# Review of a minibinder against a polymerase beta nucleotidyltransferase domain

The target was the polymerase beta nucleotidyltransferase domain-containing protein from Candidatus Nitrosacidococcus.

Target sequence: MLDIQHLQIKFSDGINYLKQNIPDLWSVYVFGSQATGDVWKESDIDLAVLASQPLEELYRYKLQEELIEIFKQEVDLVDLKTVSTVFCMEIINKGQRLFVADSELLDVEFFEDRVFVDYARLNEERAGILTDIYQRGNIY

Starting minibinder: MDKSEAKRRLRALKERGAPPEEIRDLIEAIEEAIRQADPETARVLAVVRLQAYFYLEARLEAQ

Backbone model:
Amino acid sequence: MLDIQHLQIKFSDGINYLKQNIPDLWSVYVFGSQATGDVWKESDIDLAVLASQPLEELYRYKLQEELIEIFKQEVDLVDLKTVSTVFCMEIINKGQRLFVADSELLDVEFFEDRVFVDYARLNEERAGILTDIYQRGNIY
Amino acid sequence: MDKSEAKRRLRALKERGAPPEEIRDLIEAIEEAIRQADPETARVLAVVRLQAYFYLEARLEAQ
């Protein structure tokens, strides 16, 4: 059970690398086993980035290879603008946001809000749950 | 409580891995704020309530 400060320290070299090499980087997340603390069973590092523009695939791969060199272990680097709403939801909901550019907080929050709302709309069971939540303790 | 405060509280709970009961307490606080709010404020608070609910659900699934 690692708090966010511990995770921020642990991944600081990678975060700094990403800040220096992604123009208009908005935010960085850790997800997967590193975020949940189950690291002895899965050694991979799972990082996600959100920037003003989607990353070109070859460039994302280059960044991933450099992160592997930085951490000396396997790294998966995900671009939130290029993956499904379901995957974005898993990363944002179950992961930890380790870095956000101060000037971009509103853009990041808008993106995250949109992912949650879109996820709920895609999921028929979740849509029914939203209706029940609004009926319970709402303006009703 | 406004949207910004609700999001700040949810983020703080996530950052320290708070127990599910604290997430439930935040949801209840947001629900009370929704009942006291004008319709526009209630709508934006409902988005934060949605996020808190999904986070609570994820935490309970991990048990």

All structures and effects on binding were computed predictions, not measurements.

## F54K

With F54K, the binder was predicted to hold the target far less firmly. In the starting design, F54 on binder helix 3 lay against target M89, F116, Y119, A120 and R126. The mutant had no reliable placement, probably because a charged amine suited this largely hydrophobic patch poorly. The starting design remained the baseline.

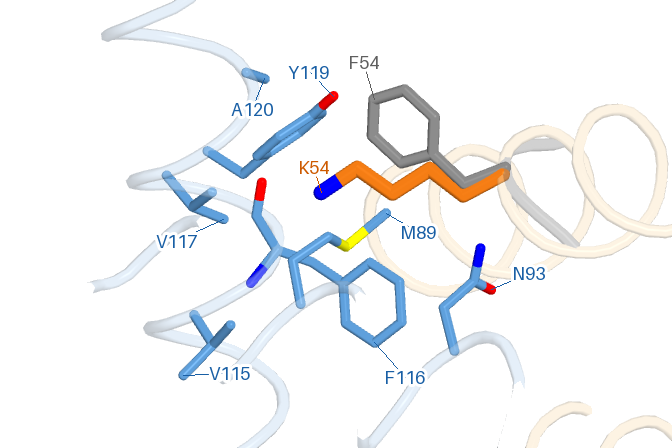
F54K overlaid on the earlier pose, with the old side chain gray, the new one orange and target residues, including F116 and Y119, blue. Throughout, dashed lines are the polar contacts of just the one model drawn; a bond that most other predictions lack is treated as absent in the text.

## K3V

According to the prediction, K3V made the binder better at holding the target. The substitution removed a salt bridge from helix 1 to target D113, and valine made no lasting contact. The benefit may have been indirect: binder K7 went from packing against target E109 to forming a salt bridge with it, and binder V47 reached target V117. This mutant became the baseline.

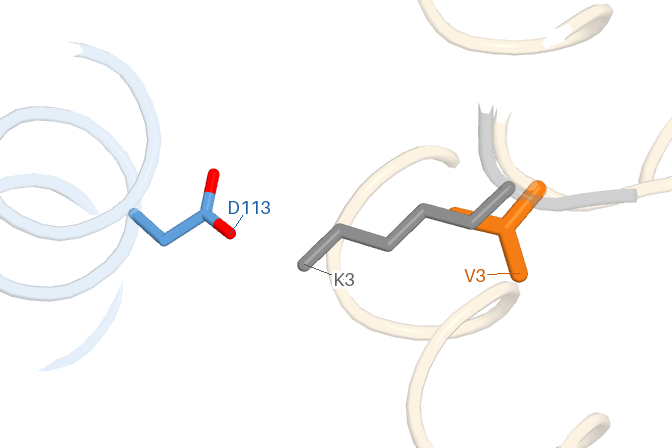
K3V, shown with target D113.

## Q51H

Introducing Q51H brought a large decline in predicted binding. Q51 on binder helix 3 had hydrogen-bonded to target D113 while resting against target F116, and the mutant could not be placed with confidence. The rigid histidine ring may have been unable to serve both partners as the flexible glutamine had.

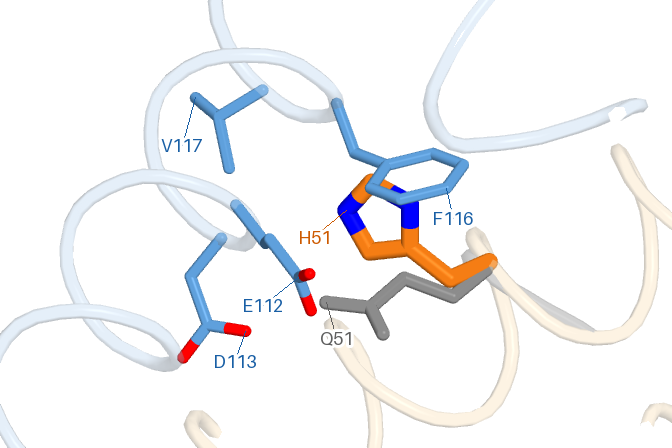
Q51H overlaid on the earlier pose, with target E112, D113 and F116.

## R35I

Relative to the baseline, R35I did essentially nothing to computed binding. Neither arginine nor isoleucine at this helix 2 position kept in contact with the target, which probably explained the indifference. R35 was retained.

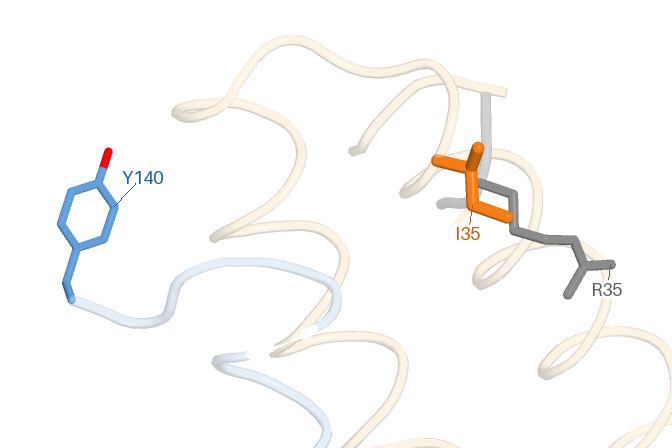
R35I, shown with target Y140.

## L50K

With L50K, the modelled binder held the target much less firmly. L50 on binder helix 3 had nestled against target F116, V117 and A120, whereas the mutant found no convincing pose. Burying a lysine there would likely have stripped water from its charge without supplying a partner.

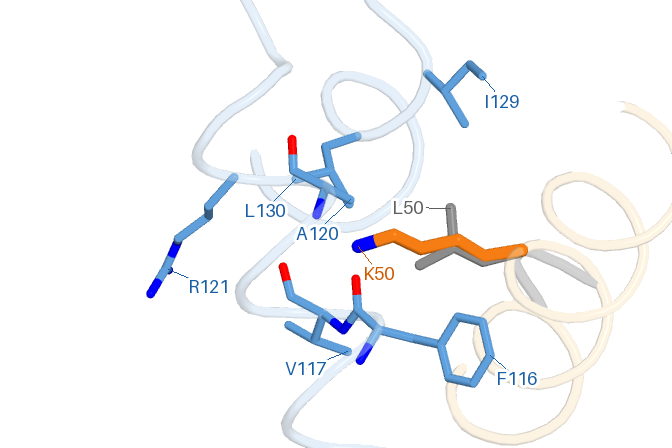
L50K overlaid on the earlier pose, with target F116, V117 and A120.

## E15W

The prediction was that E15W made the binder far worse at holding the target. E15 on binder helix 1 had packed against target I4, and their backbones had shared a hydrogen bond. No dependable complex emerged for the mutant, perhaps because the bulky indole obstructed that close approach.

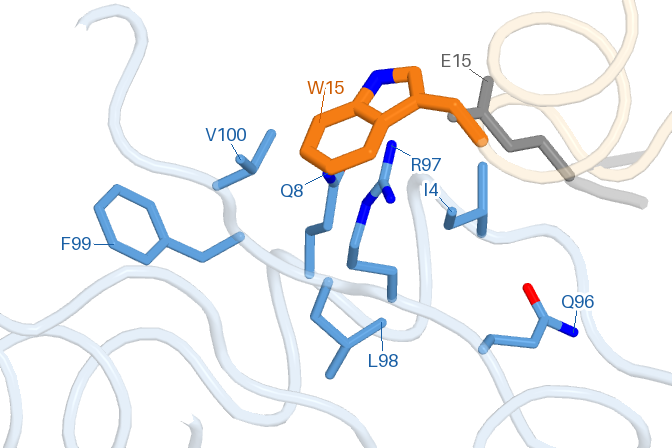
E15W, shown with target I4, Q96 and R97.

## A46L

Introducing A46L gave a steep drop in expected binding. A46 on binder helix 3 had touched target I133, and with leucine the binder's placement became uncertain. Both side chains are nonpolar, so lack of room was a likelier cause than mismatched chemistry.

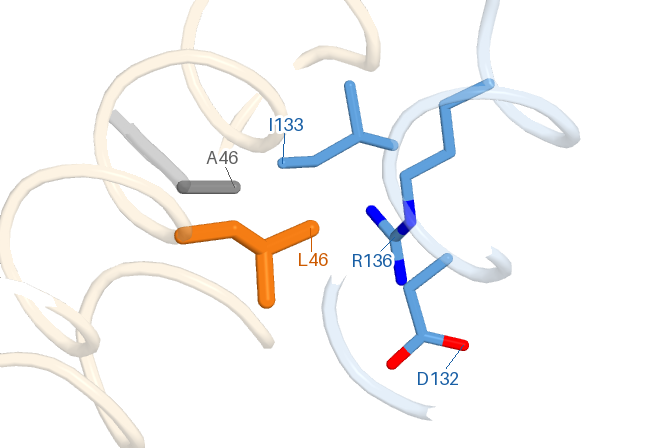
A46L, shown with target D132, I133 and R136.

## Q51R

The Q51R mutant left predicted binding about where the baseline had it. Arginine kept the contact with target F116 and formed salt bridges with target E112 and D113, while binder K14 gained a hydrogen bond to the backbone of target G95. However, binder K7 lost its bridge to D113, and binder R11 its bridge to E112. The arginine seemed mainly to have taken over existing partners, and it was not kept.

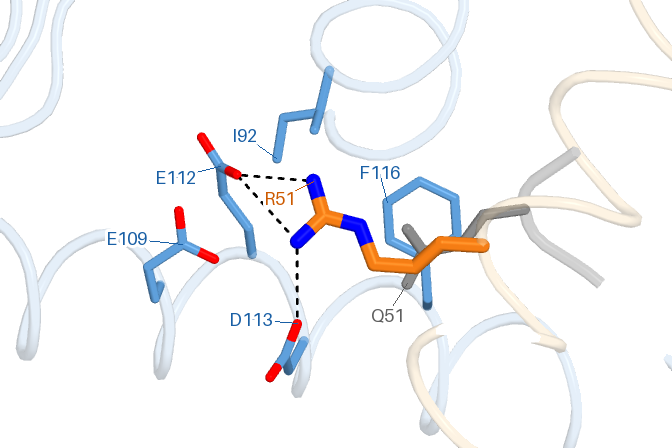
Q51R, shown with target E112, D113 and F116.

## E15K

With E15K, the binder's predicted hold was far weaker. The mutant lacked a trustworthy pose, so the fate of the contacts with target I4 could not be read. Charge reversal may have mattered, although the glutamate had formed no salt bridge that would explain it.

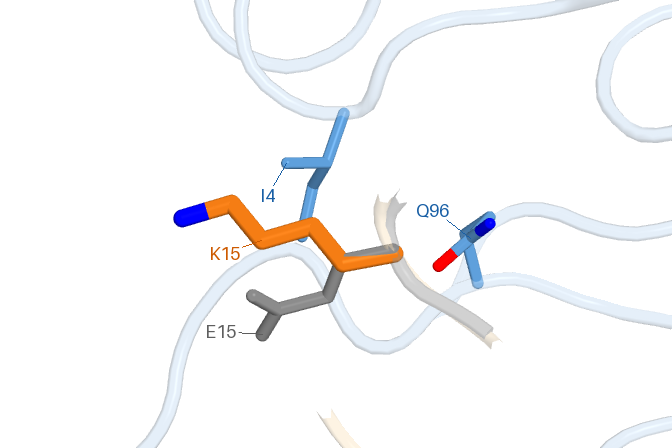
E15K overlaid on the earlier pose, with target I4 and Q96.

## V47N

As modelled, V47N made the binder much worse at holding the target. V47 on binder helix 3 had sat against target D113 and V117, and the mutant settled into no clear arrangement. Asparagine is similar in size, which suggested that valine's nonpolar, branched surface was what counted.

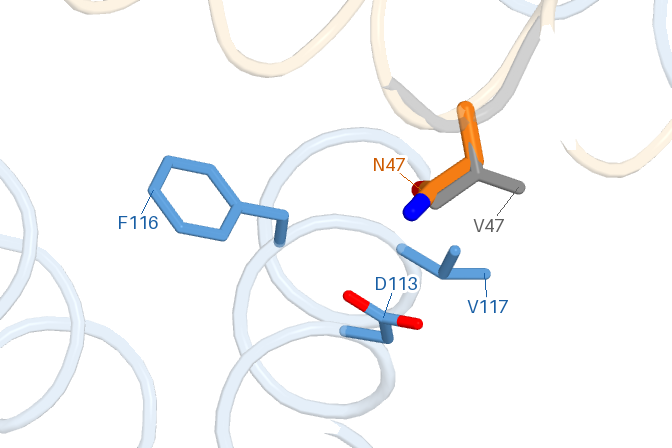
V47N overlaid on the earlier pose, with target D113, F116 and V117.

## E15D

Introducing E15D improved predicted binding. Aspartate preserved both the backbone hydrogen bond and the packing with target I4. Elsewhere, binder L50 reached target I129, and binder K14 lost its hydrogen bond to the backbone of target N93. Taken with the tryptophan and lysine mutants, this suggested that a short acidic side chain fitted best. K3V/E15D became the baseline.

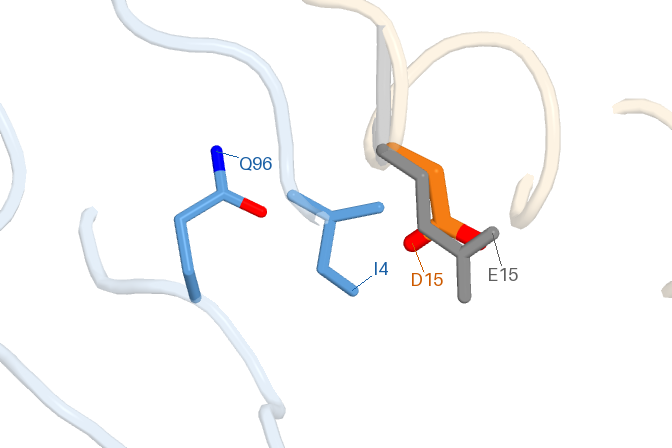
E15D, shown with target I4 and Q96.

## K14R

Compared with the new baseline, K14R sharply reduced computed binding. K14 on binder helix 1 had hydrogen-bonded to the backbone of target I92 and, through its own backbone, to target Q96. Arginine bonded to the backbones of target I92, N93 and G95, but the Q96 bond disappeared, the pose shifted, and binder L50 left target V117 and I129. Accommodating the larger group apparently cost more than the added hydrogen bonds returned.

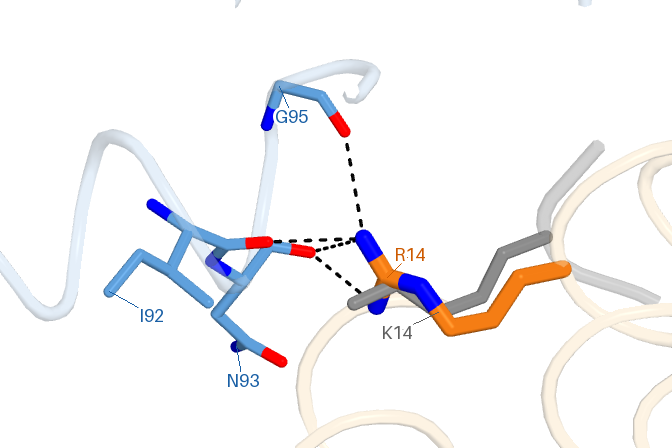
K14R, shown with target I92, N93 and G95.

## L50F

With L50F, the binder was expected to hold the target far less firmly. Leucine had touched target F116, V117, A120 and I129, but phenylalanine met only target I133, and binder V47 lost contact with target D113. The ring probably did not fit the space that leucine had occupied, despite being hydrophobic too.

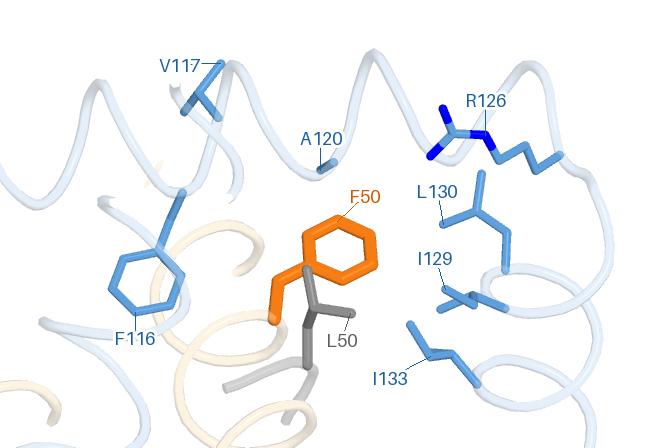
L50F, shown with target F116, V117, A120, I129 and I133.

## F54P

According to the prediction, F54P left the binder far worse at holding the target. Besides its aromatic packing, binder F54 had made a backbone hydrogen bond to target N93. The mutant yielded no credible complex. Proline removed the aromatic ring and, lacking a backbone NH, may also have distorted helix 3.

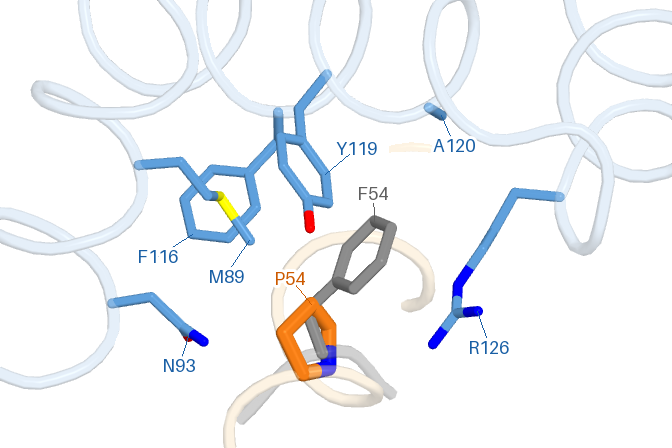
F54P overlaid on the earlier pose, with target N93, F116 and Y119.

## K7H

Introducing K7H produced an improvement in modelled binding. K7 on binder helix 1 had formed salt bridges with target E109 and D113; histidine instead packed against E109 and hydrogen-bonded to D113. The pose moved, restoring the bond from binder K14 to the backbone of target N93, while binder L50 lost target V117, A120 and I129. These mixed changes did not clearly explain the gain. K3V/K7H/E15D became the baseline.

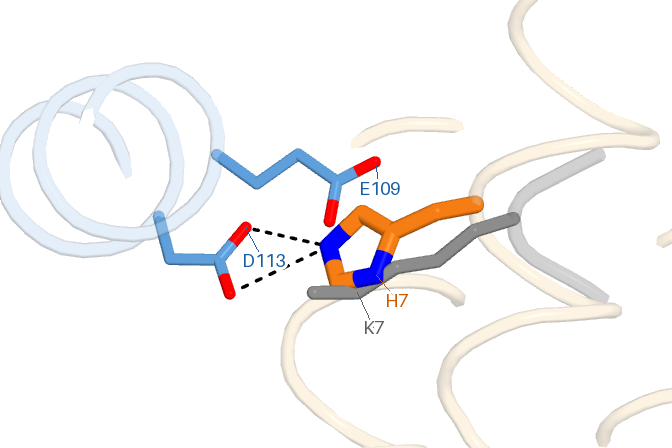
K7H, shown with target E109 and D113.

## R59K

Against that baseline, R59K had essentially no effect on predicted binding. Neither side chain at this helix 3 position engaged the target consistently. Binder K14 lost its bond to the backbone of target N93, apparently at little cost. The substitution was not carried forward.

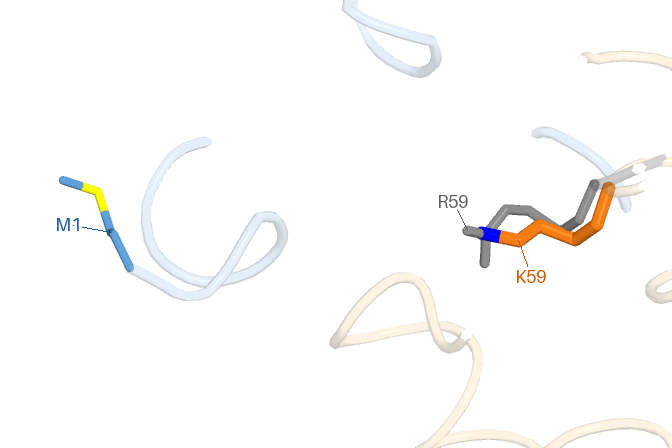
R59K, shown with target M1.

## Q51E

With Q51E, the computed hold on the target was much weaker. The mutant had no well-defined pose. Glutamate kept glutamine's shape but could not donate a hydrogen bond to target D113, and its charge was probably repelled by that residue and the neighbouring E112.

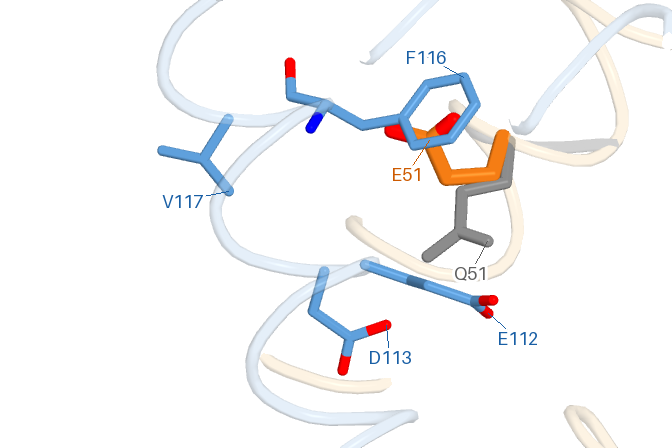
Q51E overlaid on the earlier pose, with target E112, D113 and F116.

## R11D

In the prediction, R11D made the binder far worse at holding the target. R11 on binder helix 1 had formed a salt bridge with target E112 and lain against target R97 despite their like charges. Aspartate paired with R97 but gave up E112 and sat close to the acidic target E109, likely a poor exchange. Binder F54 also gained contact with target M89, while binder K14 lost its bond to target N93.

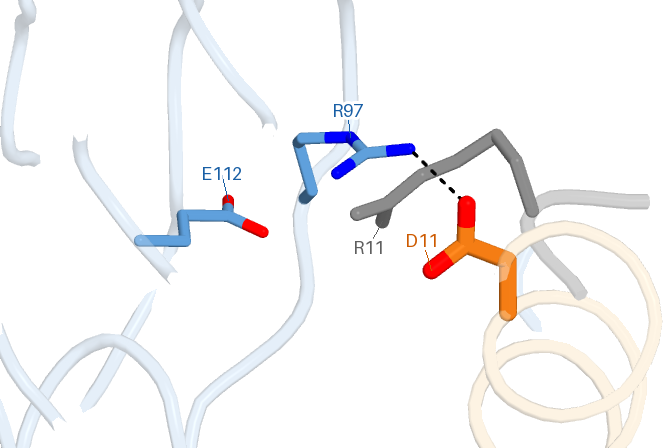
R11D, shown with target R97 and E112.

## R11H

Introducing R11H gave no real shift in predicted binding. Histidine stayed against target R97 and hydrogen-bonded to both it and target E112, although binder K14 again lost its bond to target N93. Keeping both partners seemed to make up for the missing salt bridge. R11 was retained.

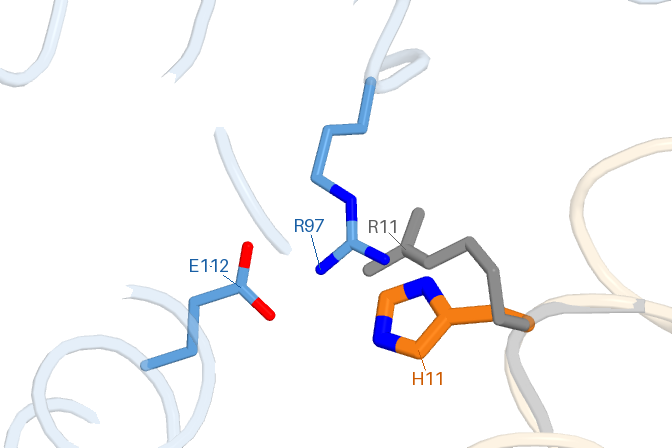
R11H, shown with target R97 and E112.

## K3V/K7H/E15D and the target's preferences

The best design carried K3V/K7H/E15D. It was predicted to bind far better than the starting design, with a confidently modelled interface.

Final sequence: MDVSEAHRRLRALKDRGAPPEEIRDLIEAIEEAIRQADPETARVLAVVRLQAYFYLEARLEAQ

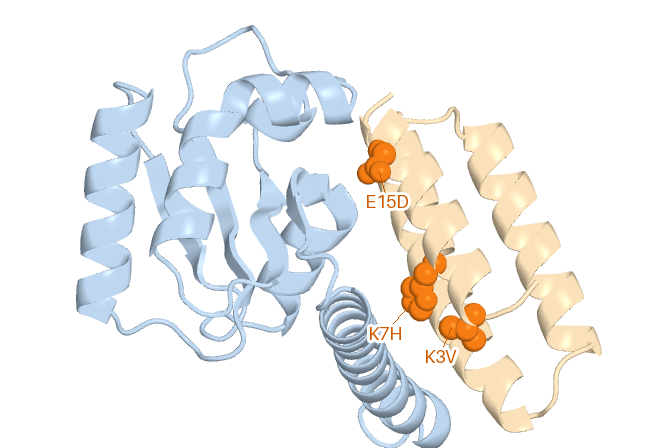
The final complex, with the target pale blue, the binder pale orange and the K3V/K7H/E15D side chains as orange spheres.

On binder helix 3, the predictions favored nonpolar side chains of the right size: valine at 47 against target D113 and V117, leucine at 50 against target F116, and phenylalanine at 54 against target F116 and Y119. Position 51 appeared to need a flexible hydrogen-bond donor for target D113, either glutamine or arginine. Binder Y55 and A58 met target N93 and K94 but were never varied.

On binder helix 1, they favored valine over lysine at 3, histidine at 7 facing target E109 and D113, and arginine or histidine at 11 between target R97 and E112. Lysine was preferred at 14, beside the backbone of target I92 and N93, and aspartate at 15, against target I4.

The predictions argued against polar or charged replacements at binder positions 47, 50 and 54, proline at 54, added bulk at 14, 15, 46 or 50, lysine at 15 and histidine at 51. They also disfavored acids at 11 or 51, which faced the target's acidic patch of E109, E112 and D113.